# Reviewing a minibinder for peptide-methionine (R)-S-oxide reductase

The starting design is a 65-residue helical minibinder that sits against peptide-methionine (R)-S-oxide reductase mainly through its third and fourth helices.

Target sequence: MMRRDFLSRTAAAFGLAGAGGTAAHAASGSYPVTRTEAEWREMLTDAEFRVMREEGTERAYTSPLHDLKTEGTYLCRGCDQELYSSEDKFDSGTGWPSFTQPVADSAVGTKPDRSLFMVRTEVHCSRCGSHLGHIFEDGPEPTGLRHCINGVSLTFREA

Starting design: GYHFKNKKFSELPPEMREIYIKNIPGIISDEELENMSFDVFLALLDNLPKEIKKKIDRDFKKLEQ

Predicted starting complex, target first:
């Protein structure tokens, strides 16, 4: 039946074989940097909090980092961990800062995101757990991956 | 793989589009949706209230039955 077949193919097509990081434990503040909700709200704007702590997504084409071409390093807004390099940045045409890979595999963690009739791979800072965005398999060489990252989750340090 | 880059909302099957549309707050016109990229549409869905996202998930489960 087309309805059943399409729904299955759509879910599979969006799904990465995500390892799903550490299952339920990732929700508990197992990260090296932890803060209370009140501390996060004091540090972050409402827009940043909604993305980084509540897994929202900023509107496309709103980040000043989207068009940034300066050489440098993109850091976690929540804890200053190095996450991405300008060397791995590309214009995906989607309206979000996009990278082929992090500075190191250990800089980020991932988990499956099974909401909204999709299976996506969520990516977050491995140090403080703040949500960054999602990983898709439609990226360019060398990795074939697109790390689609919310600019509000990042700060930039010029080389 | 490549799956959804450059895909538009209008390229989804009608049954999927109907579920998403009936659960959105009604702030997006049909014209805006017709040419909206799927990535932009996903960002709108990500920002919906949790209750609405849960209802979308329930409606899709009904469709799978």
């Amino acid at each position: 039946m087309m309805r059943r077949d399409f729904l299955s193919r759509t879910a599979a097509a969006f799904g990465l074989a995500g390892a799903g990081g550490t299952a339920a434990h990732a929700a508990s503040g197992s990260y090296p940097v932890t803060r209370t909700e009140a501390e996060w709200r004091e540090m972050l704007t409402d827009a940043e909090f909604r993305v980084m702590r509540e897994e929202g997504t900023e509107r496309a084409y709103t980040s000043p980092l989207h068009d940034l071409k300066t050489e440098g390093t993109y850091l976690c807004r929540g804890c200053d961990q190095e996450l991405y390099s300008s060397e791995d940045k590309f214009d995906s045409g989607t309206g979000w800062p996009s990278f082929t890979q992090p500075v190191a595999d250990s800089a980020v963690g991932t988990k499956p995101d099974r909401s909204l009739f999709m299976v996506r791979t969520e990516v977050h800072c491995s140090r403080c757990g703040s949500h960054l965005g999602h990983i898709f398999e439609d990226g360019p060489e060398p990795t074939g991956l697109r790390h689609c990252i919310n600019g509000v989750s990042l700060t930039f340090r010029e080389a | 793989g490549y799956h959804f880059k450059n895909k538009k909302f209008s390229e989804l099957p009608p049954e999927m589009r109907e579920i998403y549309i009936k659960n959105i707050p009604g702030i997006i016109s049909d014209e805006e949706l017709e040419n909206m990229s799927f990535d932009v549409f996903l960002a709108l869905l990500d920002n919906l209230p949790k209750e609405i996202k849960k209802k979308i998930d329930r409606d899709f489960k009904k469709l799978e039955q």

Binder helix 3 lies across the target's Thr57, Trp96 and Met118, and its aspartates pair with target Arg120 and Arg146. Helix 4, joined by helix 1, meets the target loop carrying Leu116 and Phe117. All structures here are computed, and each change in binding is a prediction model's assessment of the interface, not a measurement. Each step modifies the working design, meaning the best one so far.

## Step 1: N47Y and Q65Y

Binder Asn47, in helix 3, hydrogen-bonds to the backbone of target Thr57, while the terminal Gln65 has no stable partner. With tyrosine at both positions, the design is predicted to bind far more weakly, and the pair is dropped. The model cannot place this variant reliably. Losing the asparagine's hydrogen bond is a plausible cause, though the substitutions cannot be separated.

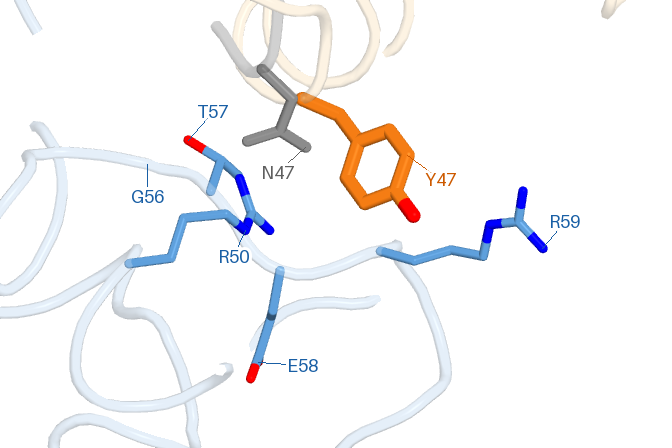
N47Y is shown with the old side chain in gray, the new one in orange, and target residues including Arg50, Thr57 and Arg59 in blue. Only one of the repeated predictions is pictured each time, with dashes for its possible hydrogen bonds; only those that persist from model to model count as bonds in the text.

## Step 2: D46F and F60M

Binder Asp46 hydrogen-bonds to target Thr57 and forms a salt bridge with target Arg120, while Phe60 in helix 4 rests on target Phe117. The predicted effect of replacing both is strongly negative, so the starting design stays. No dependable binding arrangement emerges. Phenylalanine cannot supply the aspartate's polar bonds, but methionine may share the blame.

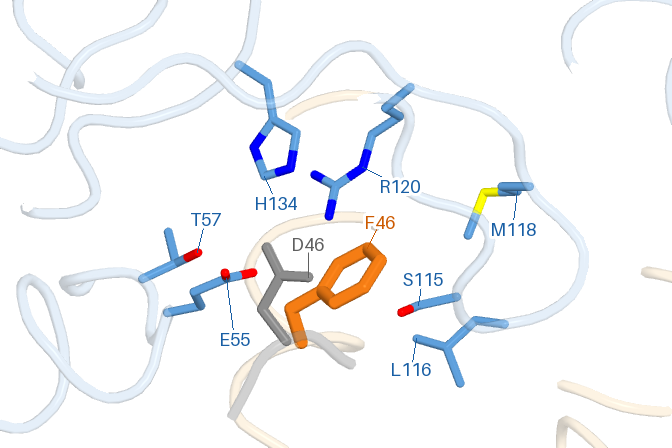
D46F is shown near target Glu55, Thr57, Arg120 and His134.

## Step 3: D46E and D57E

Two binder aspartates lengthen by one carbon: Asp46, the partner of target Thr57 and Arg120, and Asp57 in helix 4, which hydrogen-bonds to the backbone of target Leu116. By the model, this variant is much less likely to bind, and it is set aside. Its position on the target is uncertain. Since charge is preserved, side-chain length probably matters at one site or both.

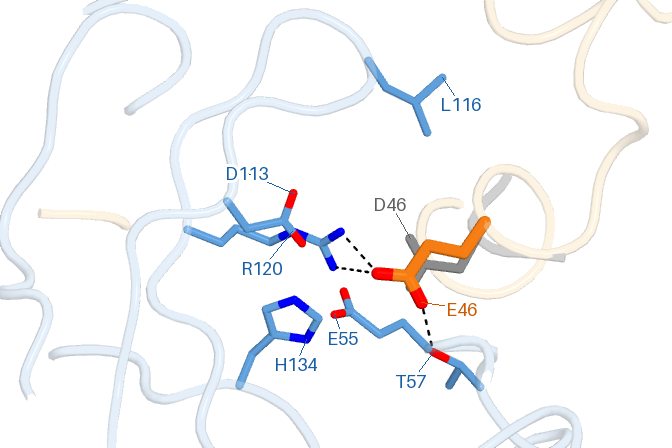
D46E is shown with target Thr57, Arg120 and His134.

## Step 4: D57E

Binder Asp57, bonded to the backbone of target Leu116, now becomes glutamate alone. The variant is predicted to bind more tightly and becomes the working design. Glu57 keeps the hydrogen bond and also lies against that leucine, probably thanks to its extra methylene. Elsewhere, binder His3 engages target Glu137, and binder Met16 leaves target Thr10. This result points to D46E as the damaging substitution in step 3.

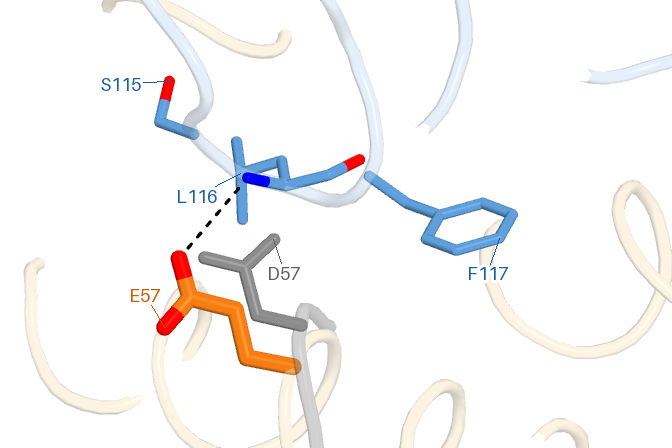
D57E is shown beside target Ser115, Leu116 and Phe117.

## Step 5: V40D

Binder Val40, in helix 3, only grazes target Ala60 and Trp96. Aspartate here is predicted to be harmless but no real help, so valine stays. The new side chain grazes the same residues, suggesting a position peripheral enough to tolerate a charge.

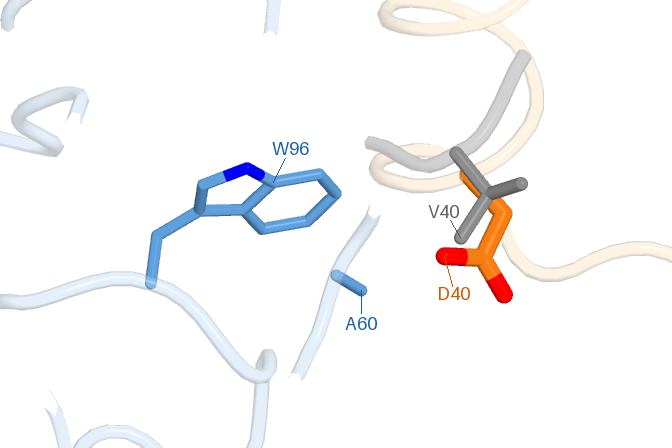
V40D is shown with target Ala60 and Trp96.

## Step 6: N47R

In the working design, binder Asn47 hydrogen-bonds to the target's Arg50 and Thr57 backbone. Arginine is predicted to diminish binding sharply and is rejected. It keeps the backbone bond but loses the one to Arg50, and it lies against target Arg59. Repulsion between these neighboring positive charges is a likely cost.

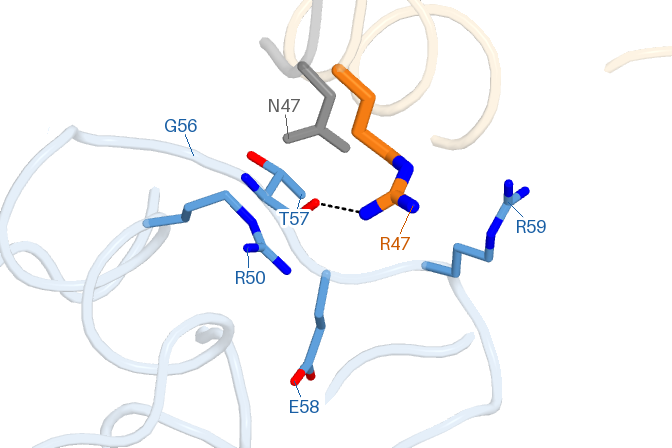
N47R is shown among target Arg50, Thr57 and Arg59.

## Step 7: Q65R

The binder's terminal Gln65 brushes target Arg4 in the working design. Arginine leaves predicted binding about the same and is not carried forward. It finds no lasting partner, so this chain end probably contributes little.

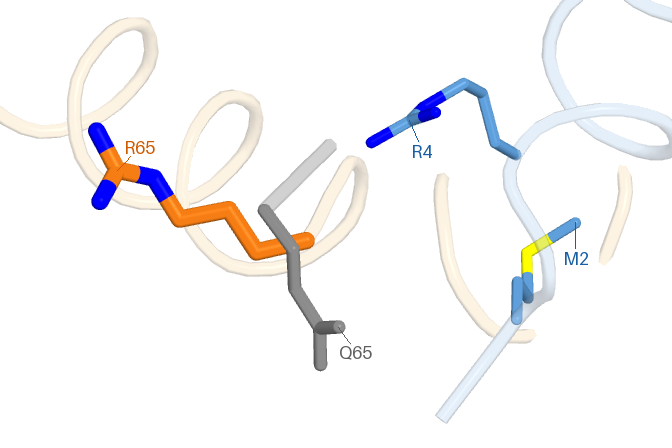
Q65R is shown with target Met2 and Arg4.

## Step 8: L42R

Binder Leu42, in helix 3, nestles among target Met118, Arg120 and Phe136. Changing it to arginine is predicted to be very harmful, and leucine remains. Arg42 still touches the methionine and phenylalanine but loses target Arg120, while binder His3 releases target Glu137 and Asp138. A positive charge probably fits poorly in a largely nonpolar site bordered by another arginine.

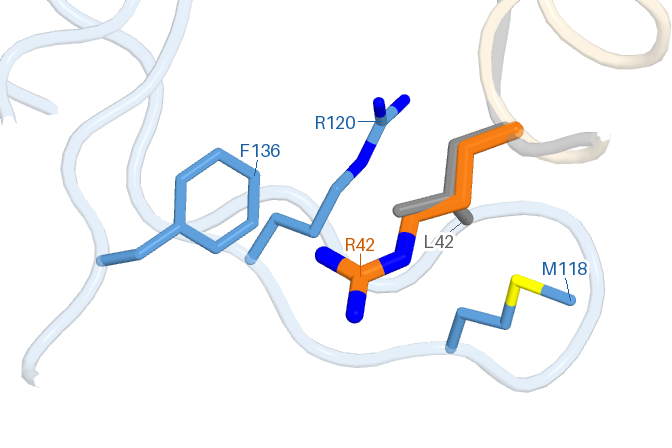
L42R is shown against target Met118, Arg120 and Phe136.

## Step 9: A43T

The methyl group of binder Ala43, also in helix 3, fits against target Thr57 and Trp96. With threonine, the design is predicted to bind much more weakly, so alanine stays. Thr43 retains the threonine contact but loses the tryptophan, and binder His3 again disengages. New contacts near the target's N-terminus do not compensate. The space seems too tight for a branched side chain.

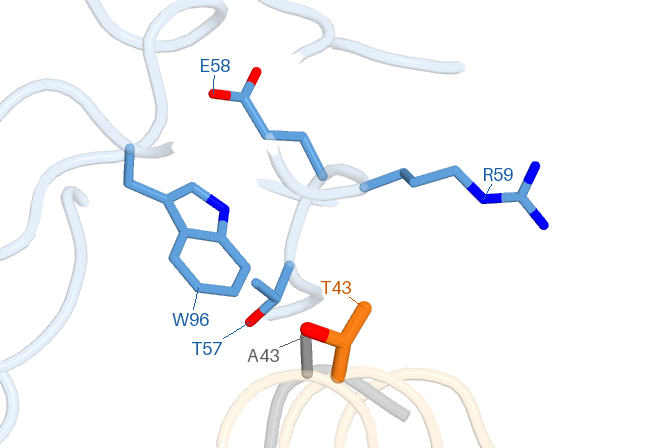
A43T is shown with target Thr57, Arg59 and Trp96.

## Step 10: Y2F and F41L

Tyr2, in the binder's N-terminal loop, leans on target Ala13 and Phe14, while binder Phe41 only skims target Met118. The pair's predicted effect is negative, and neither substitution is kept. The binder shifts, leaving Phe2 in faint contact with target Glu137 and Leu41 without a steady partner. Binder His3 also loses its hold on that glutamate. Either the missing hydroxyl or the smaller side chain at 41 could be responsible.

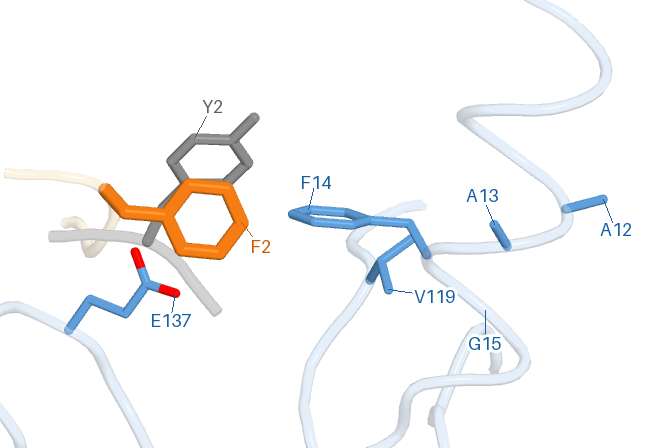
Y2F is shown near target Ala13, Phe14 and Glu137.

## Step 11: D46Y

Tyrosine alone replaces binder Asp46, which bonds to target Thr57 and Arg120. The model finds this variant far less likely to bind, and aspartate stays. No convincing complex is obtained. Taken with the variants carrying phenylalanine and glutamate, this suggests that the site needs both a negative charge and a short side chain.

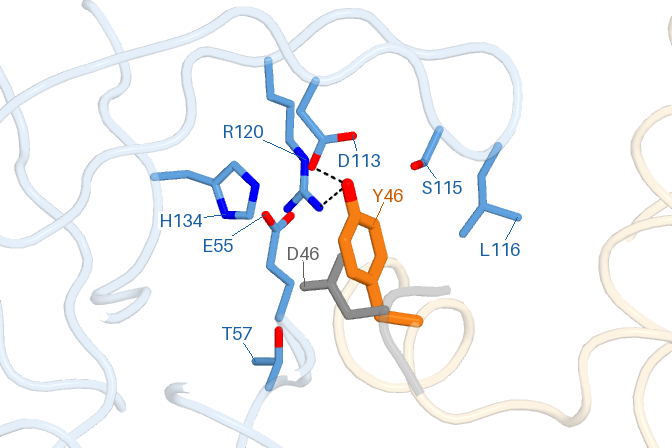
D46Y is shown with target Thr57, Leu116 and Arg120.

## Step 12: F60V and E64F

Binder Phe60 and Glu64, both in helix 4, rest against target Phe117. Together, the substitutions are predicted to diminish binding and are discarded. Both new residues still meet Phe117, and Phe64 also reaches target Leu7, Ser8 and Ala11, but binder Tyr20 loses target Met118. The added contacts may not repay removing the ring at 60, although neither change is tested alone.

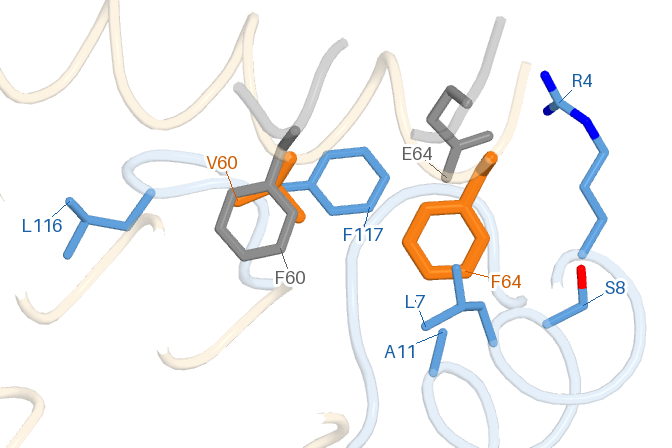
E64F and F60V are shown with target Leu7, Ser8, Ala11 and Phe117.

## Step 13: Y2K and D39E

Binder Tyr2 touches target Ala13 and Phe14, while Asp39 in helix 3 meets the target's Thr94 and Trp96 and pairs with its Arg146. This combination is predicted to be harmful, leaving the working design unchanged. Glu39 keeps the salt bridge and the tryptophan but loses Thr94. Lys2 scarcely reaches target Glu137 and Asp138, and binder His3 lets go of both. Poorer packing at either site could explain the decline.

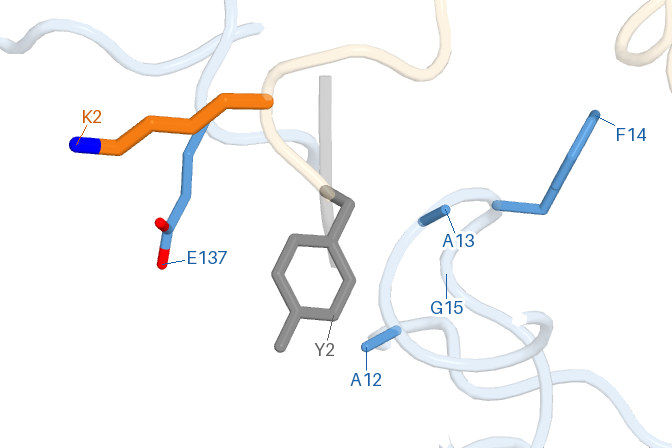
Y2K is shown near target Ala13, Phe14 and Glu137.

## Step 14: L42Y

Binder Leu42, seated among target Met118, Arg120 and Phe136, becomes tyrosine. The design is predicted to bind more weakly, though the loss is smaller than with arginine, and leucine is retained. Tyr42 touches the same residues, yet binder His3 loses target Glu137 and Asp138. The larger ring may subtly alter how the binder sits.

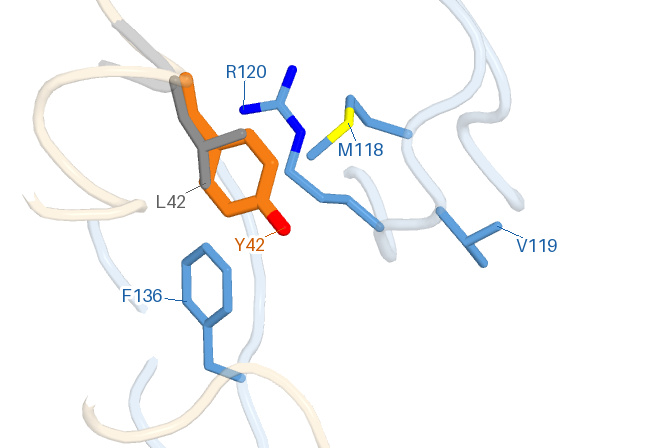
L42Y is shown against target Met118, Arg120 and Phe136.

## Step 15: F38M

Binder Phe38, in helix 3, lies against target Met118. Methionine is predicted to boost binding and joins D57E in the working design. Met38 has the same partner, so the contacts do not explain the gain. A flexible side chain may simply fit more easily than a rigid ring.

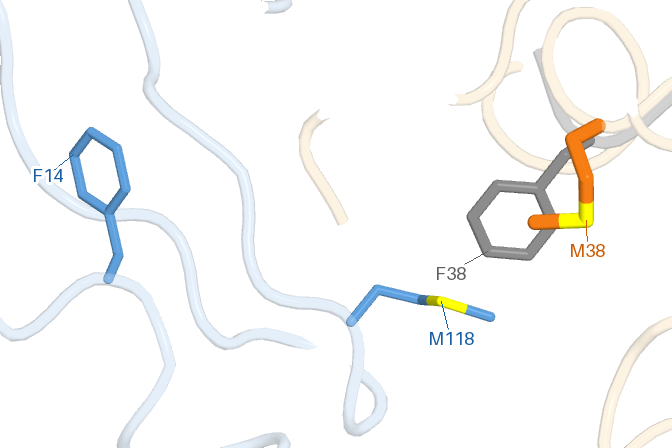
F38M is shown with target Phe14 and Met118.

## Step 16: H3Y and N6G

In the binder's N-terminal loop, His3 hydrogen-bonds to the backbone of target Glu137 and touches both it and Asp138, while binder Asn6 has no regular partner. The two substitutions are predicted to be helpful, and both enter the working design.

The binder shifts, with Tyr3 resting on target Val119 and hydrogen-bonding to target Glu137. Binder Tyr2, which by this stage pairs with the backbone of Glu137, switches to backbone hydrogen bonds with target Phe117 and Val119. Binder Phe4 leaves target Phe136. The strand-like pairing may explain the gain, but it could stem from the new ring, glycine's flexibility or both.

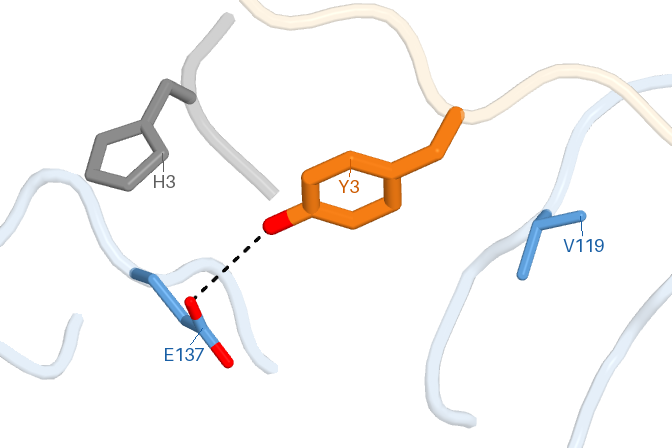
H3Y is shown with target Val119 and Glu137, with the old binder laid onto the new pose.

## Step 17: G1W

Binder Gly1 makes only glancing contact with target Phe117 and Val119. The predicted effect of tryptophan is negative, so glycine stays. Trp1 lies against both residues, while binder Tyr2 trades its packing on target Phe117 for Met118, and binder Phe4 regains target Phe136. The bulky ring may compete with Tyr2, though the contacts give no clear explanation.

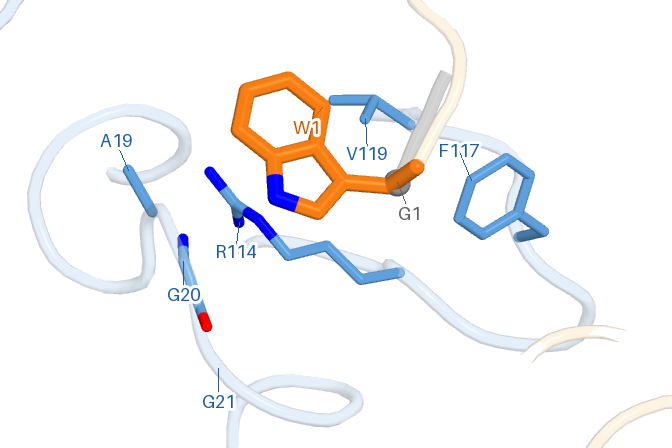
G1W is shown near target Phe117 and Val119, with the old binder superimposed on the new pose.

## The design with H3Y, N6G, F38M and D57E

The best design overall comes from step 16 and is predicted to bind far more tightly than the start, with a confidently modelled interface.

Final design: GYYFKGKKFSELPPEMREIYIKNIPGIISDEELENMSMDVFLALLDNLPKEIKKKIERDFKKLEQ

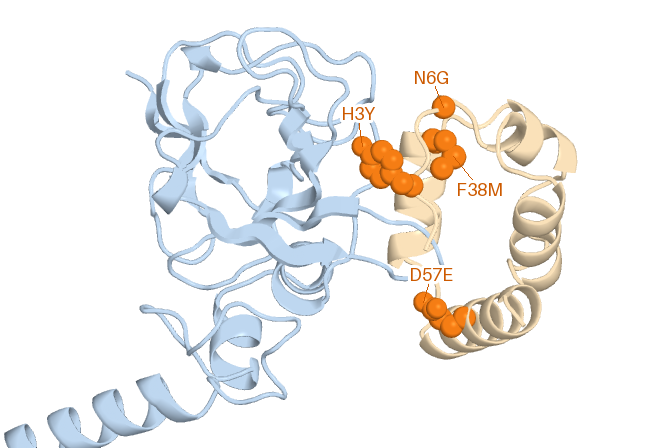
The whole final complex is shown with the target in pale blue, the binder in pale orange, and side chains that differ from the start as orange spheres.

## What this target wants from a binder

The predictions favor compact, closely matched side chains on binder helix 3. Position 46 calls for aspartate against target Thr57 and Arg120, and position 47 for a neutral asparagine bonding to target Arg50 and Thr57. Leucine at 42 suits the target's Met118, Arg120 and Phe136, and alanine at 43 suits its Thr57 and Trp96. Binder Asp39 supplies the salt bridge to target Arg146, and methionine is preferred to phenylalanine at 38.

Around target Leu116 and Phe117, the favored design offers nonpolar surface from binder Met16, Leu45, Ile56 and Phe60, while binder Tyr20 and Glu57 hydrogen-bond to the loop's backbone. The binder's N-terminus fares best with Tyr3 and Gly6 together, its Tyr2 backbone paired with target Phe117 and Val119.

The predictions argue against arginine at binder positions 42 and 47, larger side chains at 42, 43 and 46, and tryptophan at 1. Positions 40 and 65 each tolerate the charged residue tried. Added contacts alone do not ensure tighter predicted binding, and even a conservative substitution depends on its site: glutamate in place of aspartate is favored at 57 but appears costly at 46.